Side-chain changes in a minibinder against SecA

The target was a sequence from Bacteroidota preprotein translocase subunit SecA, possibly a single domain of the protein: MLENSCYCCSGKAFEICCQPFLRGNRTPLIPEELMRSRYTAYVLANVDYLLETTLPSKRELYSRREIERWAKNSHWQKLEIIETEENIVMFKAYYRDKKLRPFVHYERSVFEQQEGKWYYADGTIIE

The starting design was a minibinder of 64 residues: QKLSEKLKRVLRLAVDSFAASVEKQKGKSIKKIVEQARAVIAALGYSDDEEDELIKELEDYLNQ

Predicted structure:
Amino acid sequence: MLENSCYCCSGKAFEICCQPFLRGNRTPLIPEELMRSRYTAYVLANVDYLLETTLPSKRELYSRREIERWAKNSHWQKLEIIETEENIVMFKAYYRDKKLRPFVHYERSVFEQQEGKWYYADGTIIE
Amino acid sequence: QKLSEKLKRVLRLAVDSFAASVEKQKGKSIKKIVEQARAVIAALGYSDDEEDELIKELEDYLNQ
Repeated sequence: MLENSCYCCSGKAFEICCQPFLRGNRTPLIPEELMRSRYTAYVLANVDYLLETTLPSKRELYSRREIERWAKNSHWQKLEIIETEENIVMFKAYYRDKKLRPFVHYERSVFEQQEGKWYYADGTIIE
Repeated sequence: QKLSEKLKRVLRLAVDSFAASVEKQKGKSIKKIVEQARAVIAALGYSDDEEDELIKELEDYLNQ
């Protein structure tokens, strides 16, 4: 039971939480669902999902190889959703880098809906 | 001064807006930004010397 808990720390089983989104069986209906599935995509180094859920106009700013290295060489530990409001999600991602140094990434993320689908559009690091 | 293209790409990988946050926090507390940059640089496999050079560039930029 607990071994199948979703990587996004929702407390739900992976197969009823993020897995349907990553498989394309469901589309996130709210920004929080997208954020949780994108975090899980980092944990699993699912680069396709990360690019497909990034605002189309901004995808060219990213290198697939560099995203993959970032995702694989980081030790993702915990996601904590702090607050959600309309198209905004504030969250903390706890991770260790390749040298095992601990970090907390605290971000206010902005999501944008285009043609009925949510995309990651922008974010600001919170101190 | 301008950030090198290499450093800009490194900063984007931490979070989509990391580079934009660096611009907004120029002249303010830089500790958190530098810590996050080290994590990304380490993940990308740069040598210790390359890491030190990139971090120095970032700190010089933020202290303007």

The site combined a helical face of the target, bearing E66, I67, R69 and W70, with strands bearing Y95, F103, H105 and the stretch from Y120 to I125. The binder set R9 and L13 from its first helix, and V40, A43 and L44 from its third, against the helical face. Its A39 and Q36 met the strands, as did the loop following its first helix.

All structures and outcomes here were computed, so the rankings express the predicted quality of an interface and none has been tested by experiment. Each mutant was made from, and compared with, the best design up to that point, called the reference.

1. The change A39I, in the binder's third helix, performed about as well as the reference in silico. Alanine had packed against the target's Y95 and F103. Isoleucine offers more hydrophobic surface to such aromatic rings but needs more room. The mutant could not be placed reliably on the target, so its contacts could not explain the tie, and the starting design remained the reference.

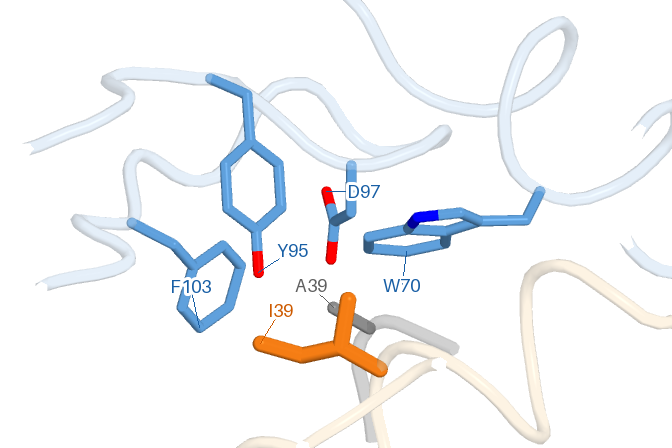
The A39I change beside target W70, Y95, D97 and F103, with the old side chain in gray, the new one in orange and target residues in blue. Only one of the repeated predictions is pictured each time, with dashes for its possible hydrogen bonds; some don't hold up in repeat predictions, and the text doesn't count them.

2. With S17E, in the loop after the first helix, the design again drew level with the reference in silico. Serine had lain against target G123 and hydrogen-bonded to its backbone. The longer, charged glutamate instead formed a salt bridge with target K58 and packed against D122, while binder V15 picked up contact with G123. One polar interaction seemed to have been traded for another of similar worth, and the change was not kept.

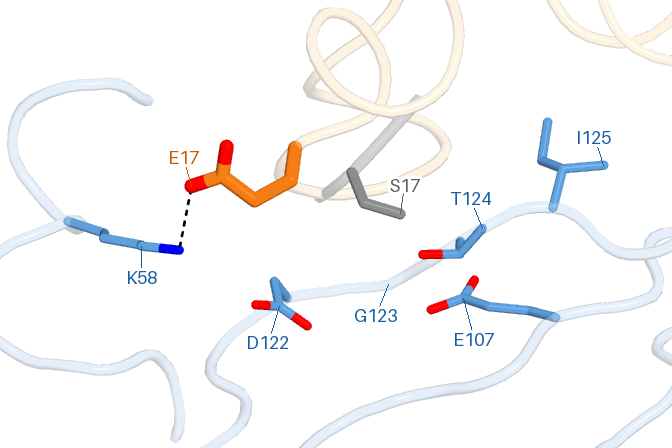
The S17E change with target K58, E107 and D122 through I125.

3. A mutant combining S29G and A43V underperformed in silico. S29, in a binder loop, had only grazed target E127, whereas A43 in the third helix had rested on target W70 and made a backbone hydrogen bond to N73. Branched valine might have crowded the tryptophan, or glycine might have loosened the loop. With no dependable model of the complex, neither change could be singled out, and both were dropped.

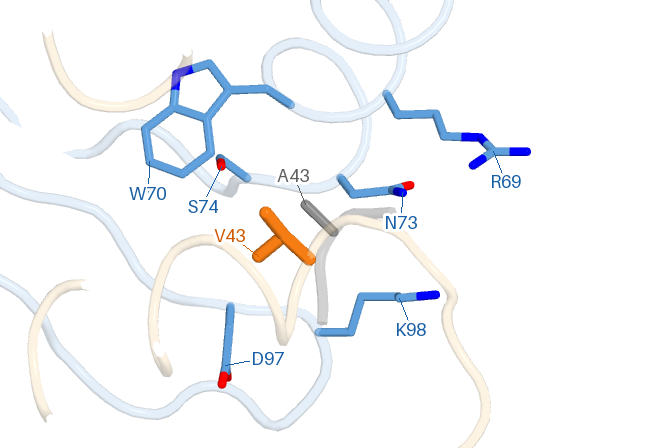
The A43V change near target R69, W70, N73, S74, D97 and K98.

4. The pair A39K and E51K also underperformed the reference in silico and was discarded. The first change put a long, charged side chain where alanine had met the target's Y95 and F103. The second reversed a charge in the fourth helix, at the fringe of target K99 and R101. Burial of a charge and repulsion between like charges were both plausible costs, but the placement of the mutant was too uncertain to show either.

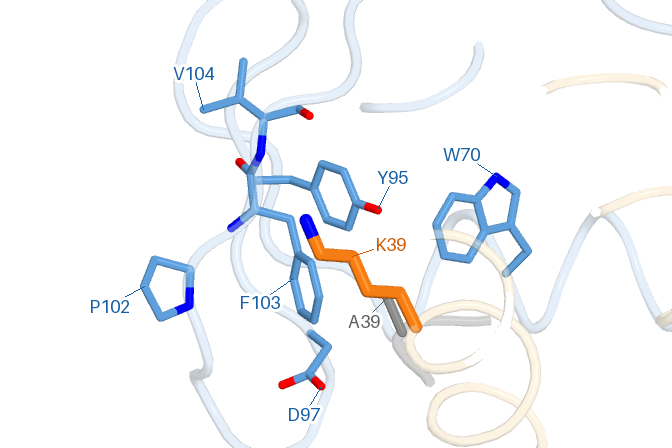
The A39K change, with the mutant laid onto the earlier design's pose, near target W70, Y95, D97 and P102 through V104.

5. The loop change F18S outperformed the reference by a wide margin in silico. Phenylalanine had packed against target I125, while serine made no consistent contact with the target. Other contacts disappeared too, including the backbone hydrogen bond from binder L13 to target W70 and the packing of binder V15 on target H105. These losses did not explain the gain, although a small polar residue may have let the loop settle more comfortably than a bulky ring had. This mutant became the reference.

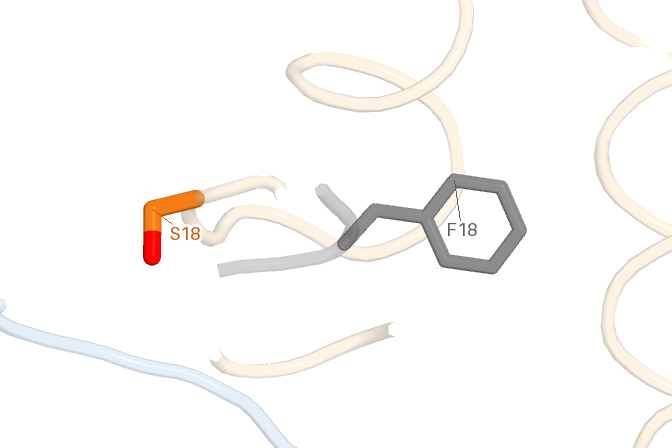
The F18S change, with the old binder laid onto the new pose and no target residue close enough to be drawn.

6. Together, A14G and Q25M outperformed the new reference in silico. Position 14, in the first helix, touched the target only lightly before and after. Q25, in the second helix, had packed on target T124 and I125 and hydrogen-bonded to the I125 backbone, whereas methionine had no lasting contact. Binder V15 now formed a backbone-to-backbone hydrogen bond with I125, and binder D16 moved from target Y120 to pack against and hydrogen-bond with T124. Glycine's flexibility or the departure of glutamine could have allowed this rearrangement. Their contributions were not separated, and both were carried forward.

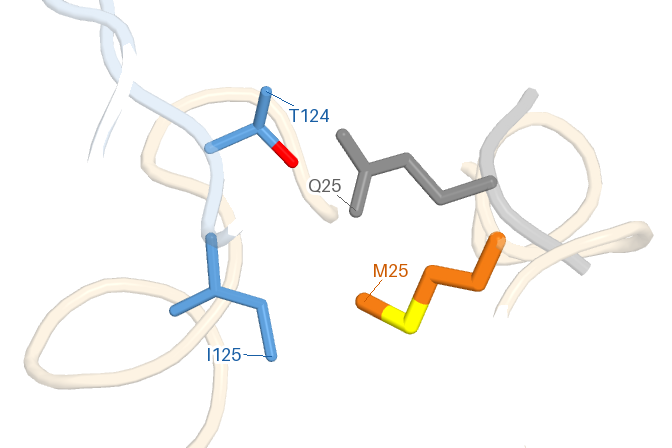
The Q25M change beside target T124 and I125.

7. Enlarging a first-helix residue with V15W gave a mutant that underperformed in silico. Valine had packed on target I125 and paired with its backbone. Tryptophan reached a different, largely aromatic patch of the target, comprising Y39, Y42, W76, F91, A93 and H105, and made a backbone hydrogen bond to Y120. However, binder L13 stopped packing on target W70, D16 lost its bond to target T124, and binder R38 came close to the like-charged target R101. Accommodating the large ring apparently cost more than it returned, and valine stayed.

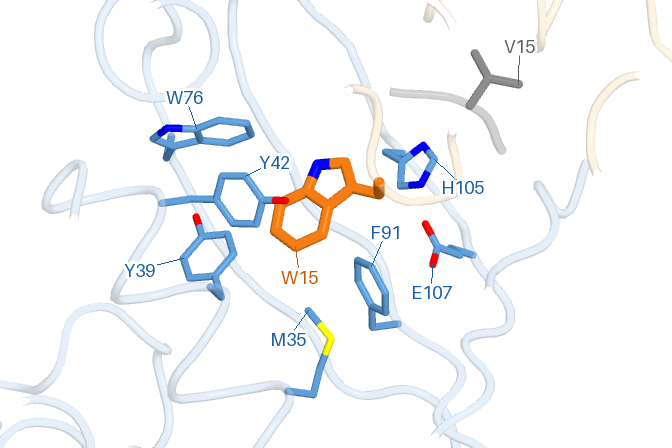
The V15W change, with the old binder laid onto the new pose, among target M35, Y39, Y42, W76, F91, H105 and E107.

8. L44R, in the third helix, underperformed badly in silico and was rejected. Leucine had packed against target E66, and its backbone had hydrogen-bonded to target R69. Arginine might in principle pair with the glutamate, but it would also bring positive charge near R69 and give up leucine's compact nonpolar shape. No trustworthy arrangement of the complex emerged, leaving the loss of that packing a possible explanation only.

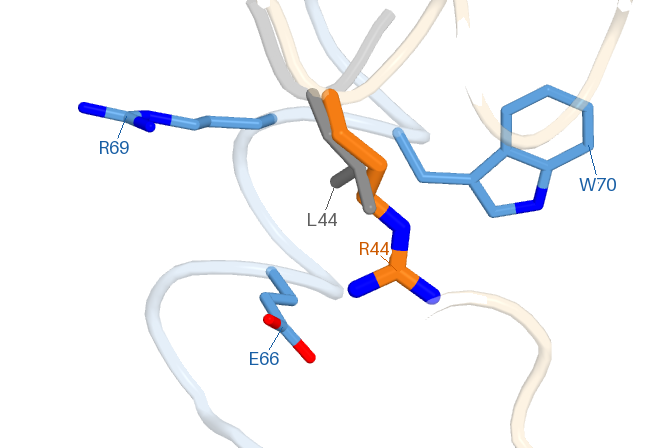
The L44R change, with the mutant laid onto the earlier design's pose, beside target E66, R69 and W70.

9. The loop changes S18F and S29N produced a mutant that greatly underperformed in silico. In the current reference, S18 had hydrogen-bonded to target D122, and the backbone of S29 to target E127. Phenylalanine packed on target H105 and I125 instead, and asparagine only brushed E127. The binder shifted, gaining backbone bonds to target W70 and Y42 but losing the hold of V15 on target I125 and the bond from D16 to target T124. This mutant alone could not apportion the loss, and neither change was kept.

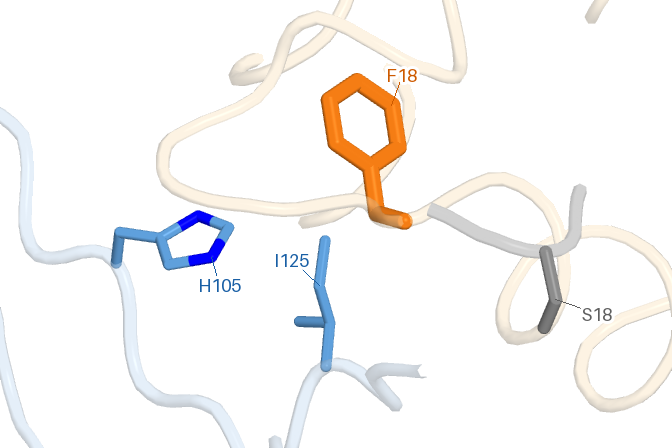
The S18F change in the double mutant, with the old binder laid onto the new pose, beside target H105 and I125.

10. S18F by itself likewise underperformed by a large margin in silico, so the asparagine had not been needed for a steep decline. The hydrogen bond to target D122 gave way to packing on I125, and binder V15 and D16 again lost their bonds to target I125 and T124. New contacts, including a salt bridge from binder E51 to target R101, did not compensate. Read alongside F18S, the result suggested that the ring kept the loop from seating well along the target strand. Serine was retained.

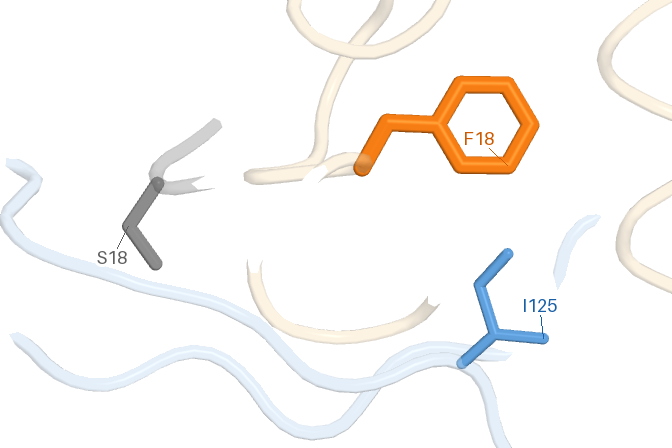
The S18F change alone, with the old binder laid onto the new pose, beside target I125.

11. The combination of R9L and K28R underperformed in silico. In the first helix, leucine preserved the packing on target E66 but could not make the salt bridge that R9 had formed. At loop position 28, where lysine had scarcely reached the target, arginine hydrogen-bonded to T124 and the I125 backbone, and binder S29 gained a bond to target E127. The missing charge pair may have outweighed these additions, but the changes were not tested separately. The reference was unchanged.

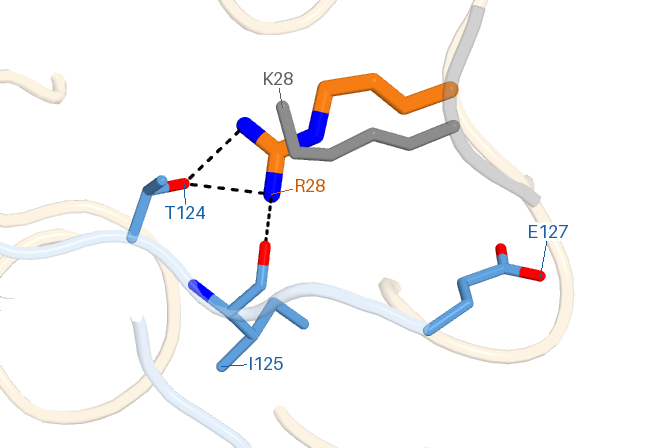
The K28R change with target T124, I125 and E127.

12. A42L, in the third helix, outperformed the reference in silico. Alanine had made only glancing contact with target D97, K98 and R101, whereas leucine packed against K98 and K99. Lysine has a long hydrocarbon stem beneath its charged tip, which probably gave the leucine a suitable surface. The binder's loop also adjusted: D16 exchanged its bond to target T124 for one to the I125 backbone and packed on I125, S17 bonded to target Y120, and V15 released its hold on I125. The mutant was adopted as the reference.

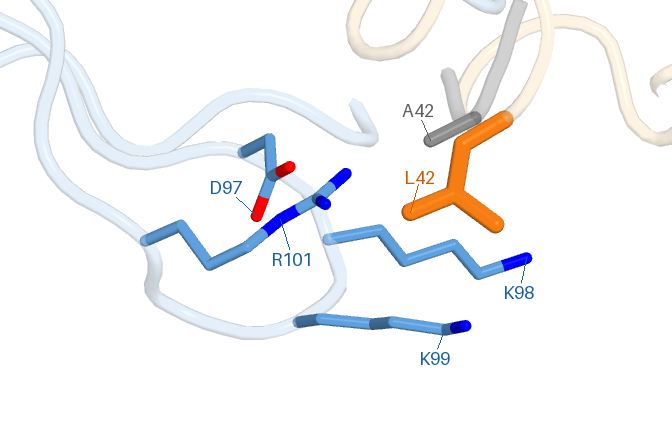
The A42L change beside target D97, K98, K99 and R101.

13. Although chemically conservative, L13M in the first helix underperformed severely in silico. Methionine packed against the same target residues as leucine, namely E66, I67 and W70, but binder D16 lost both its packing and its hydrogen bond at target I125. The longer, more flexible side chain may have seated the helix differently and disturbed the adjoining loop. Leucine remained in place.

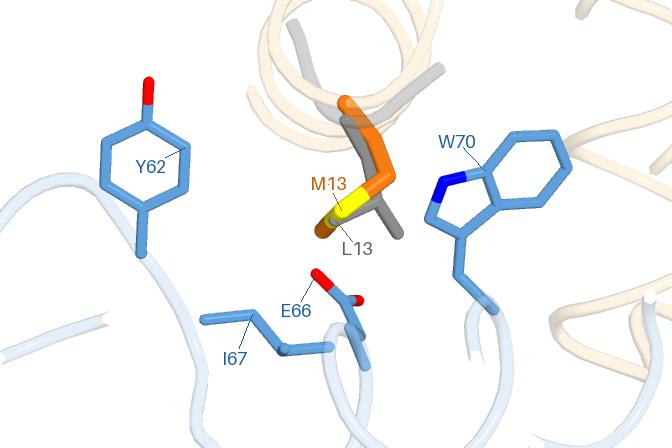
The L13M change among target Y62, E66, I67 and W70.

14. The third-helix mutant V40L also greatly underperformed in silico and was set aside. Both valine and leucine packed on target W70. With leucine, binder V15 and D16 recovered their earlier bonds to target I125 and T124, while the bonds from D16 to I125 and from S17 to target Y120 vanished. The extra bulk against the tryptophan perhaps displaced the binder, although the contacts did little to explain so large a drop.

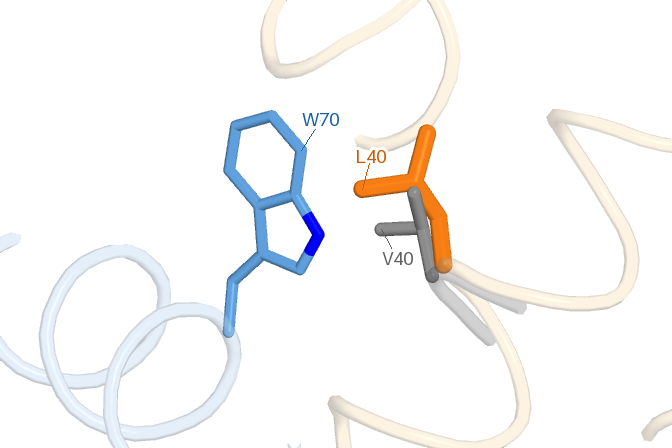
The V40L change beside target W70.

15. Shortening the leucine with L44A left the design underperforming by a wide margin in silico. L44 had packed on target E66 and made a backbone bond to R69, and the mutant yielded no reliable bound structure. Alanine could still offer the same backbone, but much less nonpolar surface. Since arginine had also fared poorly here, the position seemed to need the size and hydrophobicity of leucine, which was kept.

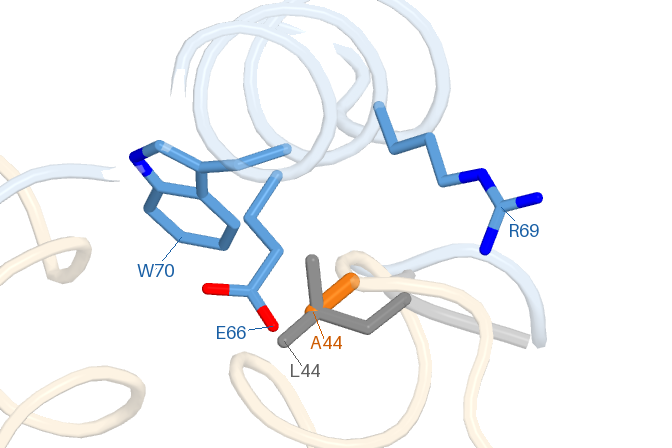
The L44A change near target E66, R69 and W70.

16. With V15E, the design heavily underperformed the reference in silico. Valine by now made only slight contact with target H105 and I125. Glutamate packed on I125 and made a backbone bond to target Y120, but binder D16 lost its bond to I125 and its packing on T124, and S17 lost its bond to Y120. Tryptophan at this position had also unsettled D16, suggesting that a compact side chain left the loop better placed. The change was not retained.

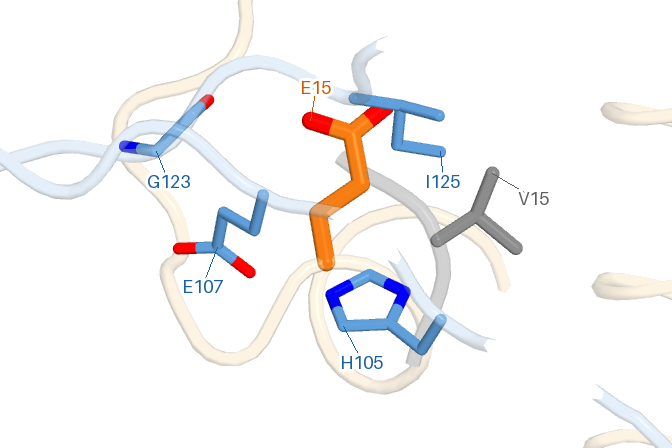
The V15E change with target H105, E107, G123 and I125.

17. The adjacent loop changes D16G and S17G together underperformed in silico. Aspartate had packed on target T124 and I125 and bonded to the I125 backbone, whereas G16 merely grazed target G123. G17 kept the backbone-to-backbone bond with G123 but lost serine's other bonds, to Y120 and G123. New bonds from binder G14 to target H105 and from Q36 to target V104 did not make up the difference. Lost polar contacts and greater flexibility could both have contributed, and the pair was dropped without either change being isolated.

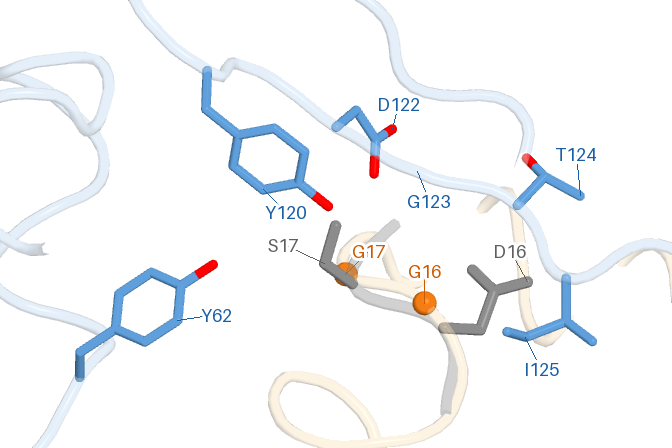
The D16G and S17G changes near target Y62, Y120 and D122 through I125.

The best design overall was mutant 12, which carried A14G, F18S, Q25M and A42L. It far outperformed the starting design in silico, and its interface was predicted with confidence.

Its sequence was: QKLSEKLKRVLRLGVDSSAASVEKMKGKSIKKIVEQARAVILALGYSDDEEDELIKELEDYLNQ

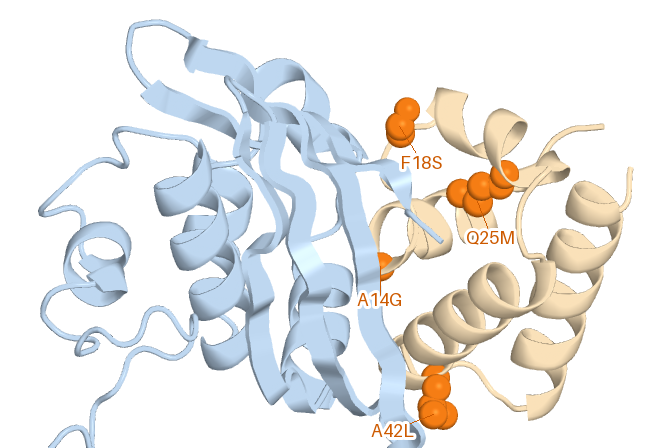
The whole final complex, with the target in pale blue, the binder in pale orange and the side chains that differ from the start as orange spheres.

On the target's helical face, the predictions favored closely fitted nonpolar side chains: binder L13 against E66, I67 and W70, V40 and A43 against W70, and L44 against E66. Binder R9 supplied a salt bridge to target E66, though its value was never isolated, and R12 lay against target L61 and Y62. Further along the third helix, A39 rested on target Y95 and F103 and Q36 bonded to H105, while position 42 favored leucine over alanine against target K98 and K99.

Along the target strand from Y120 to I125, the predictions favored a compact valine at binder position 15, followed by the short polar residues D16, S17 and S18, although glutamate had been tolerated at 17 in the starting design. They disfavored phenylalanine at 18, tryptophan or glutamate at 15, paired glycines at 16 and 17, methionine at 13, leucine at 40, and arginine or alanine at 44. A side chain that reached more of the target was no assurance of better predicted binding when it disturbed the contacts of its neighbors.